# Nanobody substitutions against a SiaC family protein

The surface this nanobody covers consists of helices and an adjoining loop on a SiaC family regulatory phosphoprotein domain-containing protein from Cytophagales. Every structure and outcome here is a computed prediction, not a laboratory measurement.

Target: MNSLYIDKETYTPFIHFNTTNNHFQISGESSSEDSNNFYNPVLTWLDNYLANDRRSIKFDIYISYYNTHSSQVVFQILDKMNSHAMKQHVSVDVNWHVGILDVDMKEDGEDFKEDFTALKFNILETQEA

Starting nanobody: QVQLQESGGGLVQPGGSLRLSCSASGSILYVRSFGWYRQALGKQRELVANIRRSGRTKYIDSVKGRFTISRDNAKNMVYLQMNSLKPEDTAVYFCNANPFGATSPSRRQDYWGQGTQVTVSS

Predicted complex (target, then binder):
Amino acid sequence: MNSLYIDKETYTPFIHFNTTNNHFQISGESSSEDSNNFYNPVLTWLDNYLANDRRSIKFDIYISYYNTHSSQVVFQILDKMNSHAMKQHVSVDVNWHVGILDVDMKEDGEDFKEDFTALKFNILETQEA
Amino acid sequence: QVQLQESGGGLVQPGGSLRLSCSASGSILYVRSFGWYRQALGKQRELVANIRRSGRTKYIDSVKGRFTISRDNAKNMVYLQMNSLKPEDTAVYFCNANPFGATSPSRRQDYWGQGTQVTVSS
């Protein structure tokens, strides 16, 4: 199955789900009013991929801002990753990258960590430029 | 969509206690935090207490030690236990749900209940 690659745009993040090494990345802001159209192909791709892949995954998340619908999609993606870890008995390492001053995004990461106990979920603080 | 319904308000004497309840339904899996806000006559609505999915809580200074926010995830209920009530606590109390997303206050789109009146007078 081919890797998923979507360039960053003004209101939609960069997405690279690399099937060669199972390194998945989402980066940027997710604020599109049309987020269903952006994310439905991503969710479909992920469902198809995880149905057939049995390997461990490294998932780096660099979301600096997301609107309400995007955050629900992030929840759904993490839920699919959590299920993959449980069903395939593999390590899914999730790195939640937040700016050191972004209290709300850090708290969201802590909530996701509590929600998805099968993930190796790490909250990584970075100094903002 | 999230639907919120408050109950438990009423008239109470100073020093008394009330327990407010908020029933949440709908897309509650995506709620980041629940909160209680209050609005006294002629004043702006203000935060009272907030509870996150993890159980972490925040309170404004004027209610610390007297009010306790809690949630029962199995019943989708949020509570505000209000002890040692004072006349300045008189207000309409609103349950609030903050969904994931819009991490700054200026971009946040919250869900609100209709409110329940709390009156503290002798």

Numbering is sequential along each chain, not by an antibody scheme. Each mutant is built from and compared with the reference, the best design so far. Substitutions are in the binder's variable loops, CDR1 to CDR3.

## Y30H/F100Y/T103M

Q: The starting reference has no reliable pose, so contacts for Tyr30 (CDR1), Phe100 and Thr103 (CDR3) are unknown. If it acquires Y30H/F100Y/T103M, which way does predicted binding move?

A: Downward, most likely. The mutant also lacks a reliable pose, so contacts cannot explain why.

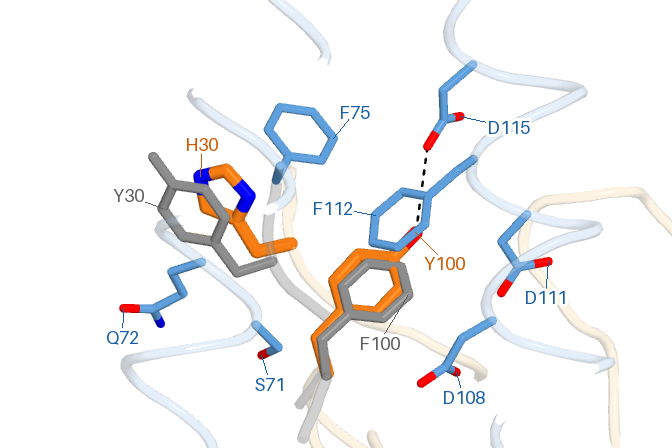
F100Y and Y30H near target Gln72, Phe75 and Phe112, with old side chains gray, new ones orange and target residues blue. Only one of the repeated predictions is pictured each time, with dashes for its possible hydrogen bonds; the discussion ignores those that don't recur across predictions.

## S104Y

Q: Ser104 in CDR3 has no known partner. Does S104Y do anything to binding?

A: Not really; it is predicted to be about neutral. The added ring leaves the pose uncertain and is not retained.

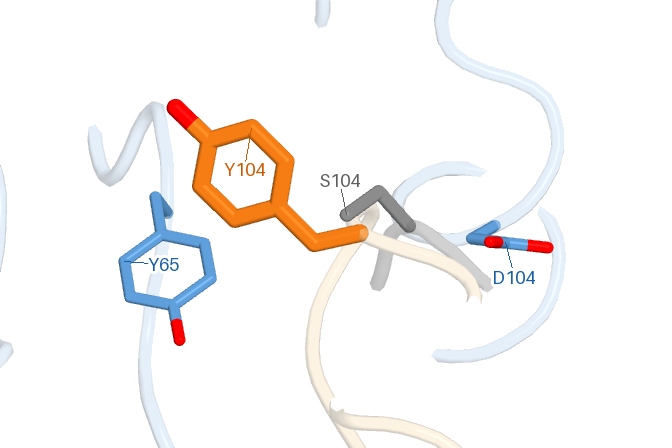
S104Y near target Tyr65 and Asp104.

## G101M

Q: Gly101 in CDR3 has no assigned contacts. Does G101M gain or lose affinity?

A: It loses predicted affinity, and the pose stays unresolved. The loop may need glycine's flexibility or small size.

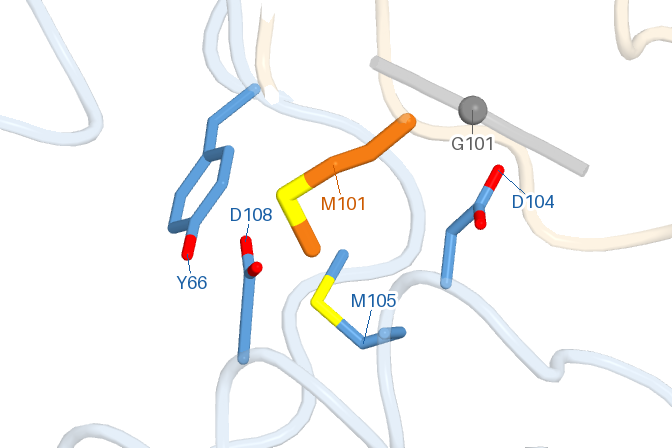
G101M near target Tyr66, Met105 and Asp108, with the old binder overlaid on the new pose.

## F100Y/G101M

Q: How would F100Y/G101M, enlarging neighbouring CDR3 residues whose partners are unknown, change engagement with the target?

A: It weakens modelled engagement, again without a dependable pose. Adding a hydroxyl at binder position 100 does not rescue G101M.

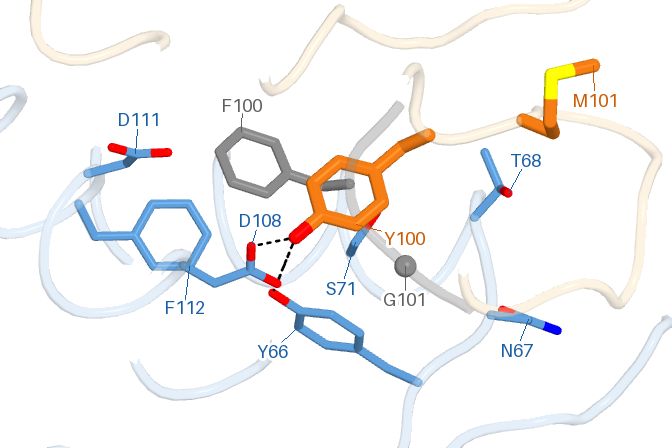
F100Y/G101M near target Tyr66, Ser71 and Phe112.

## R53P/G101Y/S104L

Q: Arg53 (CDR2), Gly101 and Ser104 (CDR3) have no established contacts. Would you keep or drop R53P/G101Y/S104L?

A: Drop it; predicted binding suffers. Losing charge or flexibility might matter, but no trustworthy pose supports either explanation.

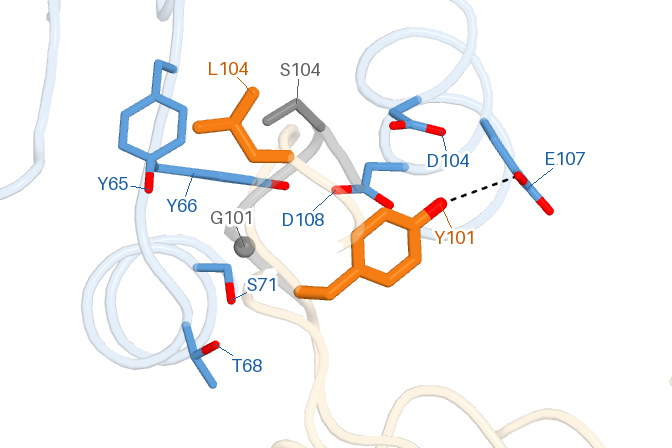
G101Y and S104L near target Tyr65, Tyr66 and Asp108.

## R52Y/R56N

Q: R52Y/R56N replaces CDR2 arginines whose partners are undetermined. Is complex formation favoured or disfavoured?

A: Disfavoured, in the prediction. Placement remains uncertain, though removing positive charges plausibly hurts against an acidic target.

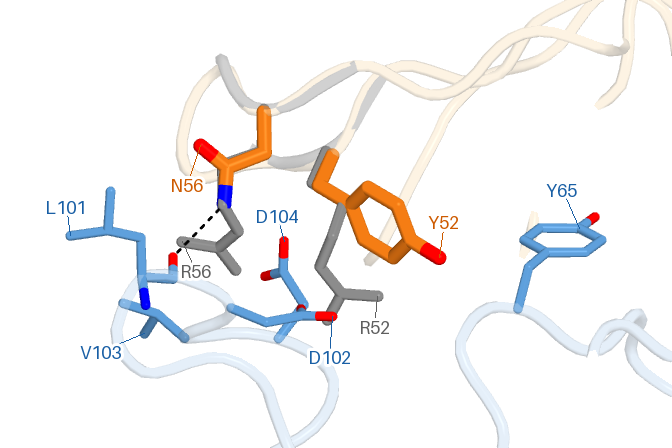
R52Y/R56N near target Tyr65, Asp102 and Asp104, with the old binder overlaid on the new pose.

## T103D

Q: Thr103 in CDR3 has no defined contacts. If the reference acquires T103D, which way does predicted binding move?

A: Upward, most likely, making this the reference. A credible pose appears, with Asp103 hydrogen-bonding to target Thr68, including its backbone. The carboxylate, a good hydrogen-bond acceptor, may help position CDR3.

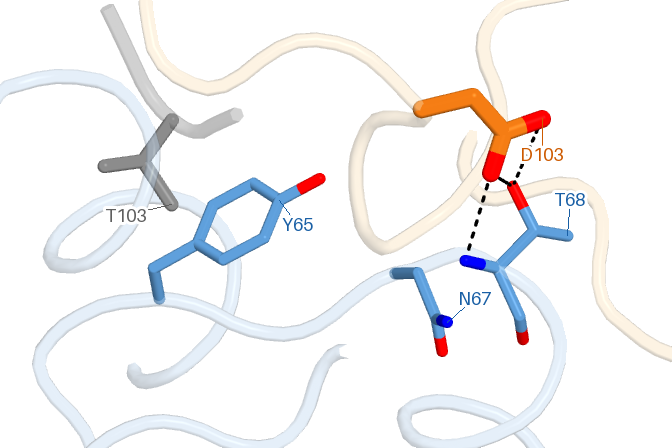
T103D near target Asn67 and Thr68, with the old binder overlaid on the new pose.

## F100R/D103L

Q: In CDR3, Phe100 rests against target Asp108, Asp111 and Phe112, its backbone hydrogen-bonding to Ser71. Binder Asp103 holds target Thr68. Does F100R/D103L affect binding?

A: Yes, it greatly weakens predicted binding. The pose becomes unreliable, perhaps because aromatic packing and a polar anchor disappear together.

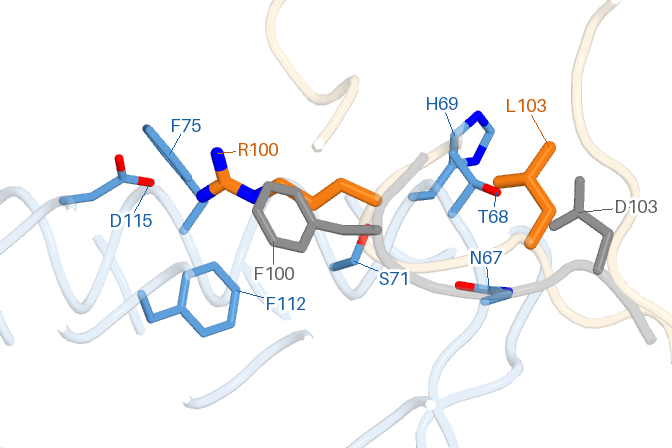
F100R/D103L overlaid on the earlier pose, near target Thr68, Ser71 and Phe112.

## S54A/N98Q

Q: Ser54 (CDR2) touches and hydrogen-bonds to target Glu114, while binder Asn98 (CDR3) has no lasting contact. Does S54A/N98Q gain or lose affinity?

A: It gains a great deal of predicted affinity and becomes the reference. Ala54 keeps only the packing, and Gln98 remains unengaged. Elsewhere, the binder's Ser27 and Leu29 backbones bond to target Gln72, and its Phe100 reaches target Phe75. The binder may sit better overall, but neither substitution can be credited alone.

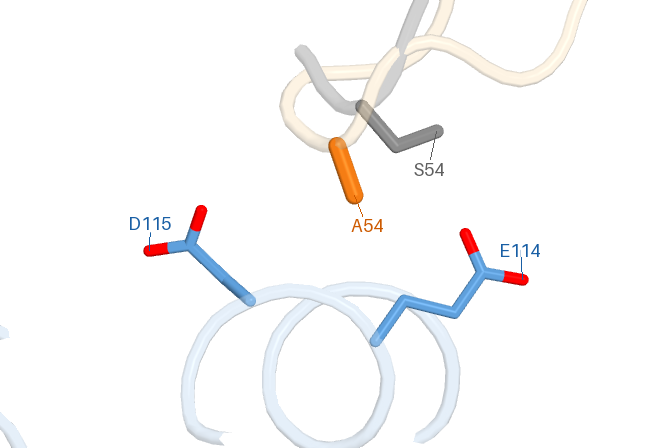
S54A near target Glu114 and Asp115.

## L29F

Q: Leu29 in CDR1 leans on target Gln72 and hydrogen-bonds to it through the backbone. How would L29F change engagement?

A: It weakens predicted engagement. Phe29 lies against target Phe75 instead. Binder Tyr30 gains a hydrogen bond to target Gln76, but binder Ser27 and Phe100 lose target Gln72 and Phe75, respectively. The new ring may shift CDR1 and compete with Phe100.

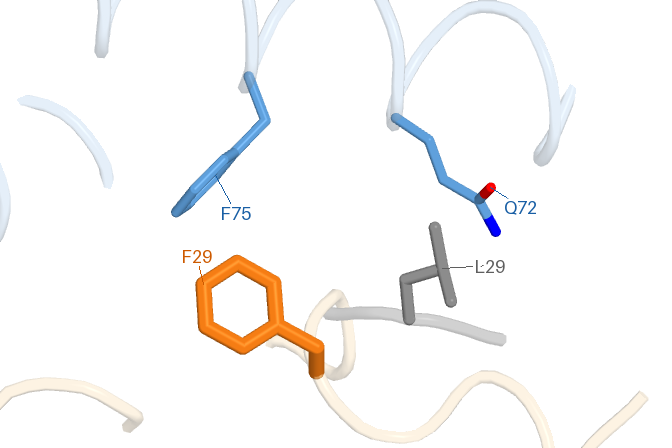
L29F near target Gln72 and Phe75.

## F100L/A102Y/R108W

Q: In CDR3, Phe100 nestles among target Phe75, Asp108, Asp111 and Phe112. The binder's Ala102 backbone bonds to target Tyr65 and Tyr66, and its Arg108 forms salt bridges with target Asp104 and Asp108. Would you keep or drop F100L/A102Y/R108W?

A: Drop it; computed binding suffers. Leu100 packs against only target Phe112, binder Trp108 finds no stable partner, and CDR1 loses its bonds to target Gln72. Binder Tyr102 adds packing and hydrogen bonds around target Asp104 and Asp108, apparently too little to replace the lost ring and charge.

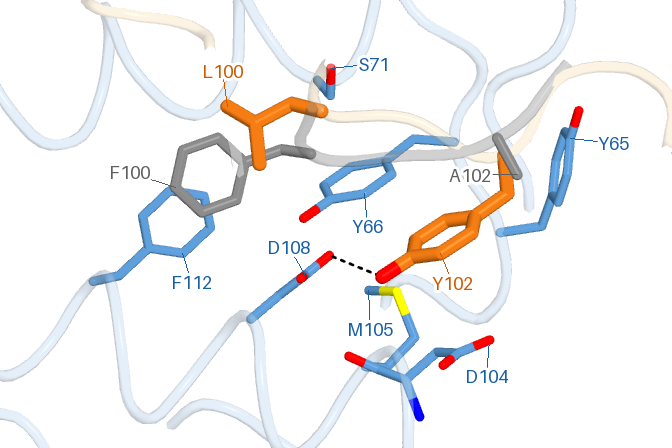
A102Y and F100L near target Tyr65, Asp108 and Phe112.

## A102L

Q: Ala102 in CDR3 holds target Tyr65 and Tyr66 through its backbone. Does A102L favour or disfavour complex formation?

A: Neither; the prediction is about the same, and the reference stands. Leu102 packs against target Tyr65 and Asp104 and pairs backbones with Tyr66 and Thr68. Binder Arg56 gains a salt bridge to target Asp111, but binder Asp103 releases target Thr68. Gains and losses may cancel.

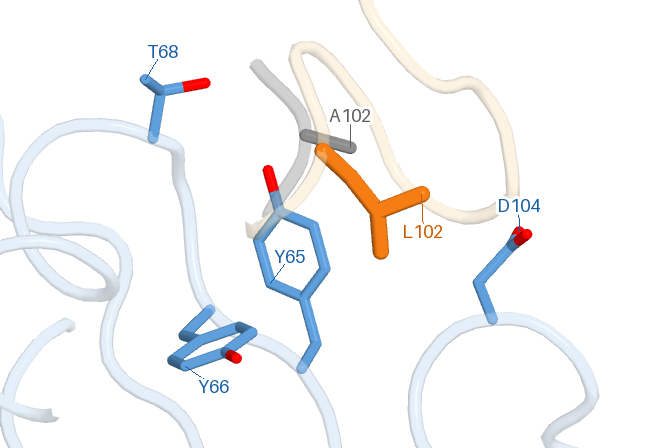
A102L near target Tyr65, Tyr66, Thr68 and Asp104.

## L29K/A102L/S106G

Q: Leu29 (CDR1) contacts target Gln72, Ala102 (CDR3) bonds to target Tyr65 and Tyr66, and Ser106 (CDR3) lacks a regular partner. If the reference acquires L29K/A102L/S106G, which way does predicted binding move?

A: Upward, most likely, and this becomes the reference. Lys29 keeps the backbone bond, Leu102 packs against target Tyr65 and Asp104, and binder Gly106 grazes that aspartate. Binder Ile28 and Tyr30 gain contacts with target Gln72, while binder Arg56 and Asp103 change as with A102L. Since A102L alone is neutral, the gain probably involves lysine's charge, glycine's flexibility or the combination.

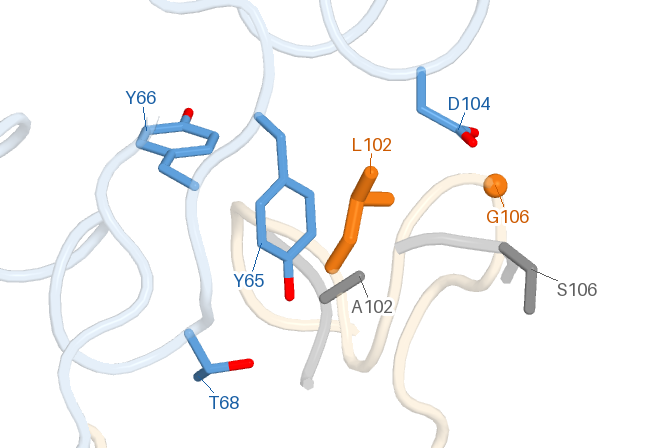
A102L and S106G near target Tyr65, Tyr66 and Asp104.

## F34M

Q: Phe34 in CDR1 makes no persistent target contact. Does F34M do anything to binding?

A: Yes, it weakens predicted binding. Met34 is likewise unengaged. Binder Tyr30 gains a bond to target Gln76, but binder Ile28 and Lys29 lose their hold on the target's Thr68 and Gln72 patch. The ring may support CDR1 from within.

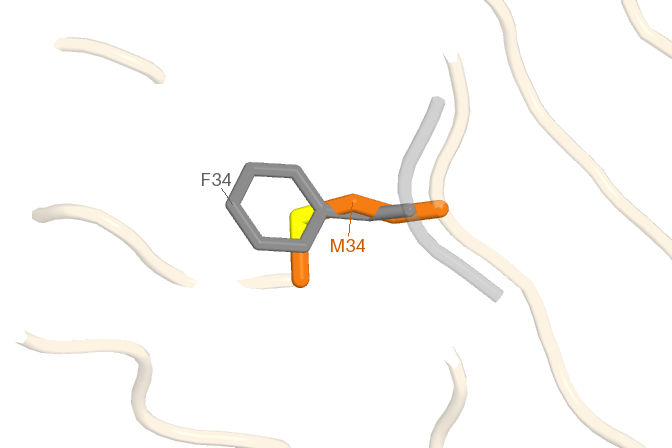
F34M, with no target residue close enough to draw.

## R52Y/R53S

Q: In CDR2, Arg52 forms salt bridges with target Glu107 and Asp111, while its neighbour Arg53 pairs with target Asp115 and lies against Phe75. Does R52Y/R53S gain or lose affinity?

A: It loses predicted affinity heavily. Tyr52 only brushes target Asp111, binder Ser53 and Ala54 hydrogen-bond to target Asp115, and binder Ile28 and Lys29 disengage. Neutral side chains seem unable to replace charge pairing on this acidic helix.

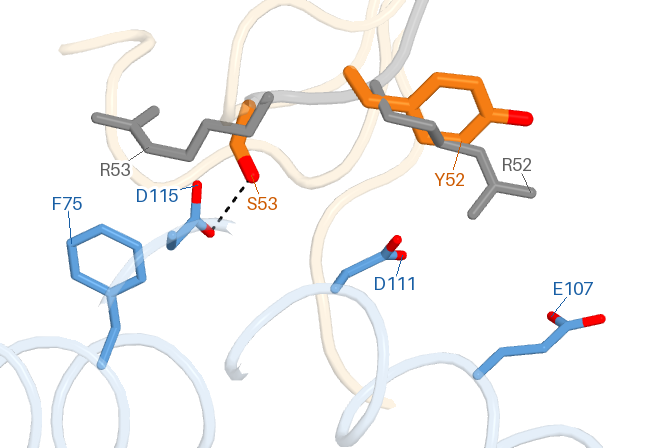
R52Y/R53S near target Phe75, Glu107, Asp111 and Asp115.

## I28Q/Y30F/R32K

Q: In CDR1, Ile28 touches target Thr68 and Gln72. Binder Tyr30 covers target Gln72, Phe75 and Gln76, and binder Arg32 pairs with target Glu107, Asp108 and Asp111. How would I28Q/Y30F/R32K change engagement?

A: It weakens modelled engagement. Lys32 preserves the salt bridges, but Gln28 loses contact, and Phe30 keeps its packing without the backbone bond to target Gln72. Losing isoleucine's nonpolar contact is a plausible cause, though it is not isolated.

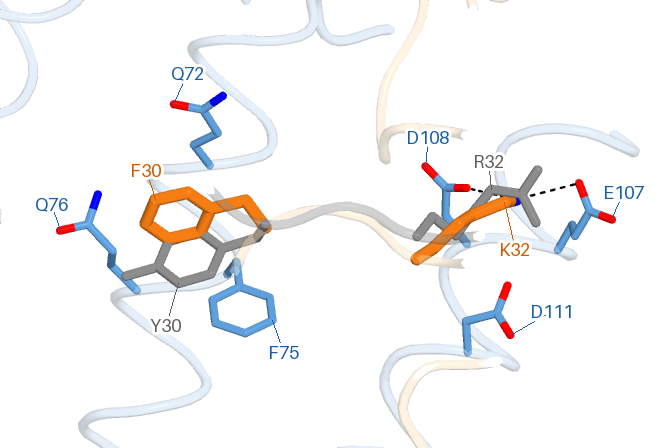
R32K and Y30F near target Gln72, Phe75, Glu107 and Asp111.

## S104T/Q109S

Q: In CDR3, Gln109 has no consistent partner and Ser104 just skims target Tyr65. Would you keep or drop S104T/Q109S?

A: Drop it; expected binding suffers. Local contacts are unchanged and do not explain this. The effect may be indirect: CDR1 trades contacts at target Thr68 and Gln72 for others at Phe75 and Gln76.

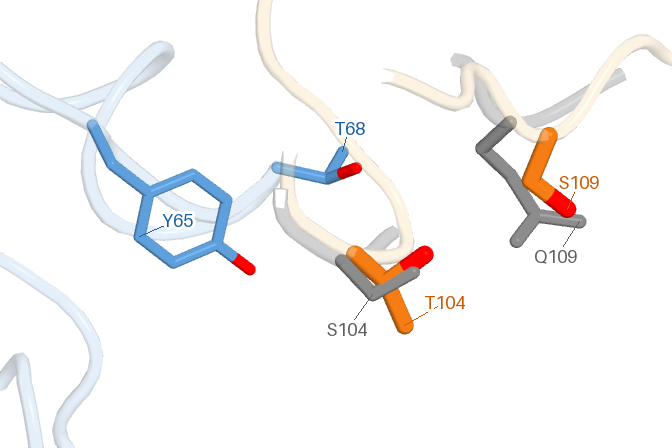
S104T/Q109S near target Tyr65 and Thr68.

## L29K/S54A/N98Q/A102L/T103D/S106G

The best design carries these substitutions and is predicted to bind far better than the start, with a confidently modelled interface.

Final nanobody: QVQLQESGGGLVQPGGSLRLSCSASGSIKYVRSFGWYRQALGKQRELVANIRRAGRTKYIDSVKGRFTISRDNAKNMVYLQMNSLKPEDTAVYFCNAQPFGLDSPGRRQDYWGQGTQVTVSS

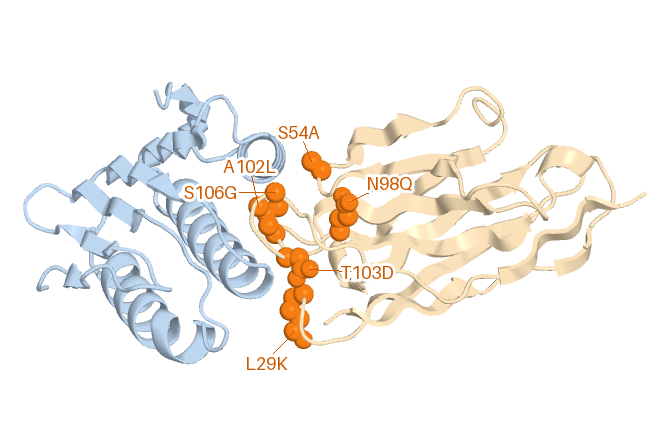
The final complex, target pale blue and binder pale orange, with side chains that differ from the start as orange spheres.

## What this target wants

The predictions favour positive side chains at binder positions 32, 52, 53, 56 and 108, facing the target's acidic stretch from Asp104 to Asp115. In CDR3, they favour Phe100 against target Phe75 and Phe112, glycine at binder position 101, and alanine or leucine at 102, pairing backbones with target Tyr66. Binder Asp103 helps early, although its hydrogen bonds are absent from the final interface.

In CDR1, they favour nonpolar Ile28, aromatic Tyr30 and backbone bonds to target Gln72, probably supported by binder Phe34. They argue against neutralising the CDR2 arginines, enlarging Gly101, placing phenylalanine at 29 or methionine at 34, and replacing Phe100, though the evidence for the arginines and Phe100 comes only from combined substitutions.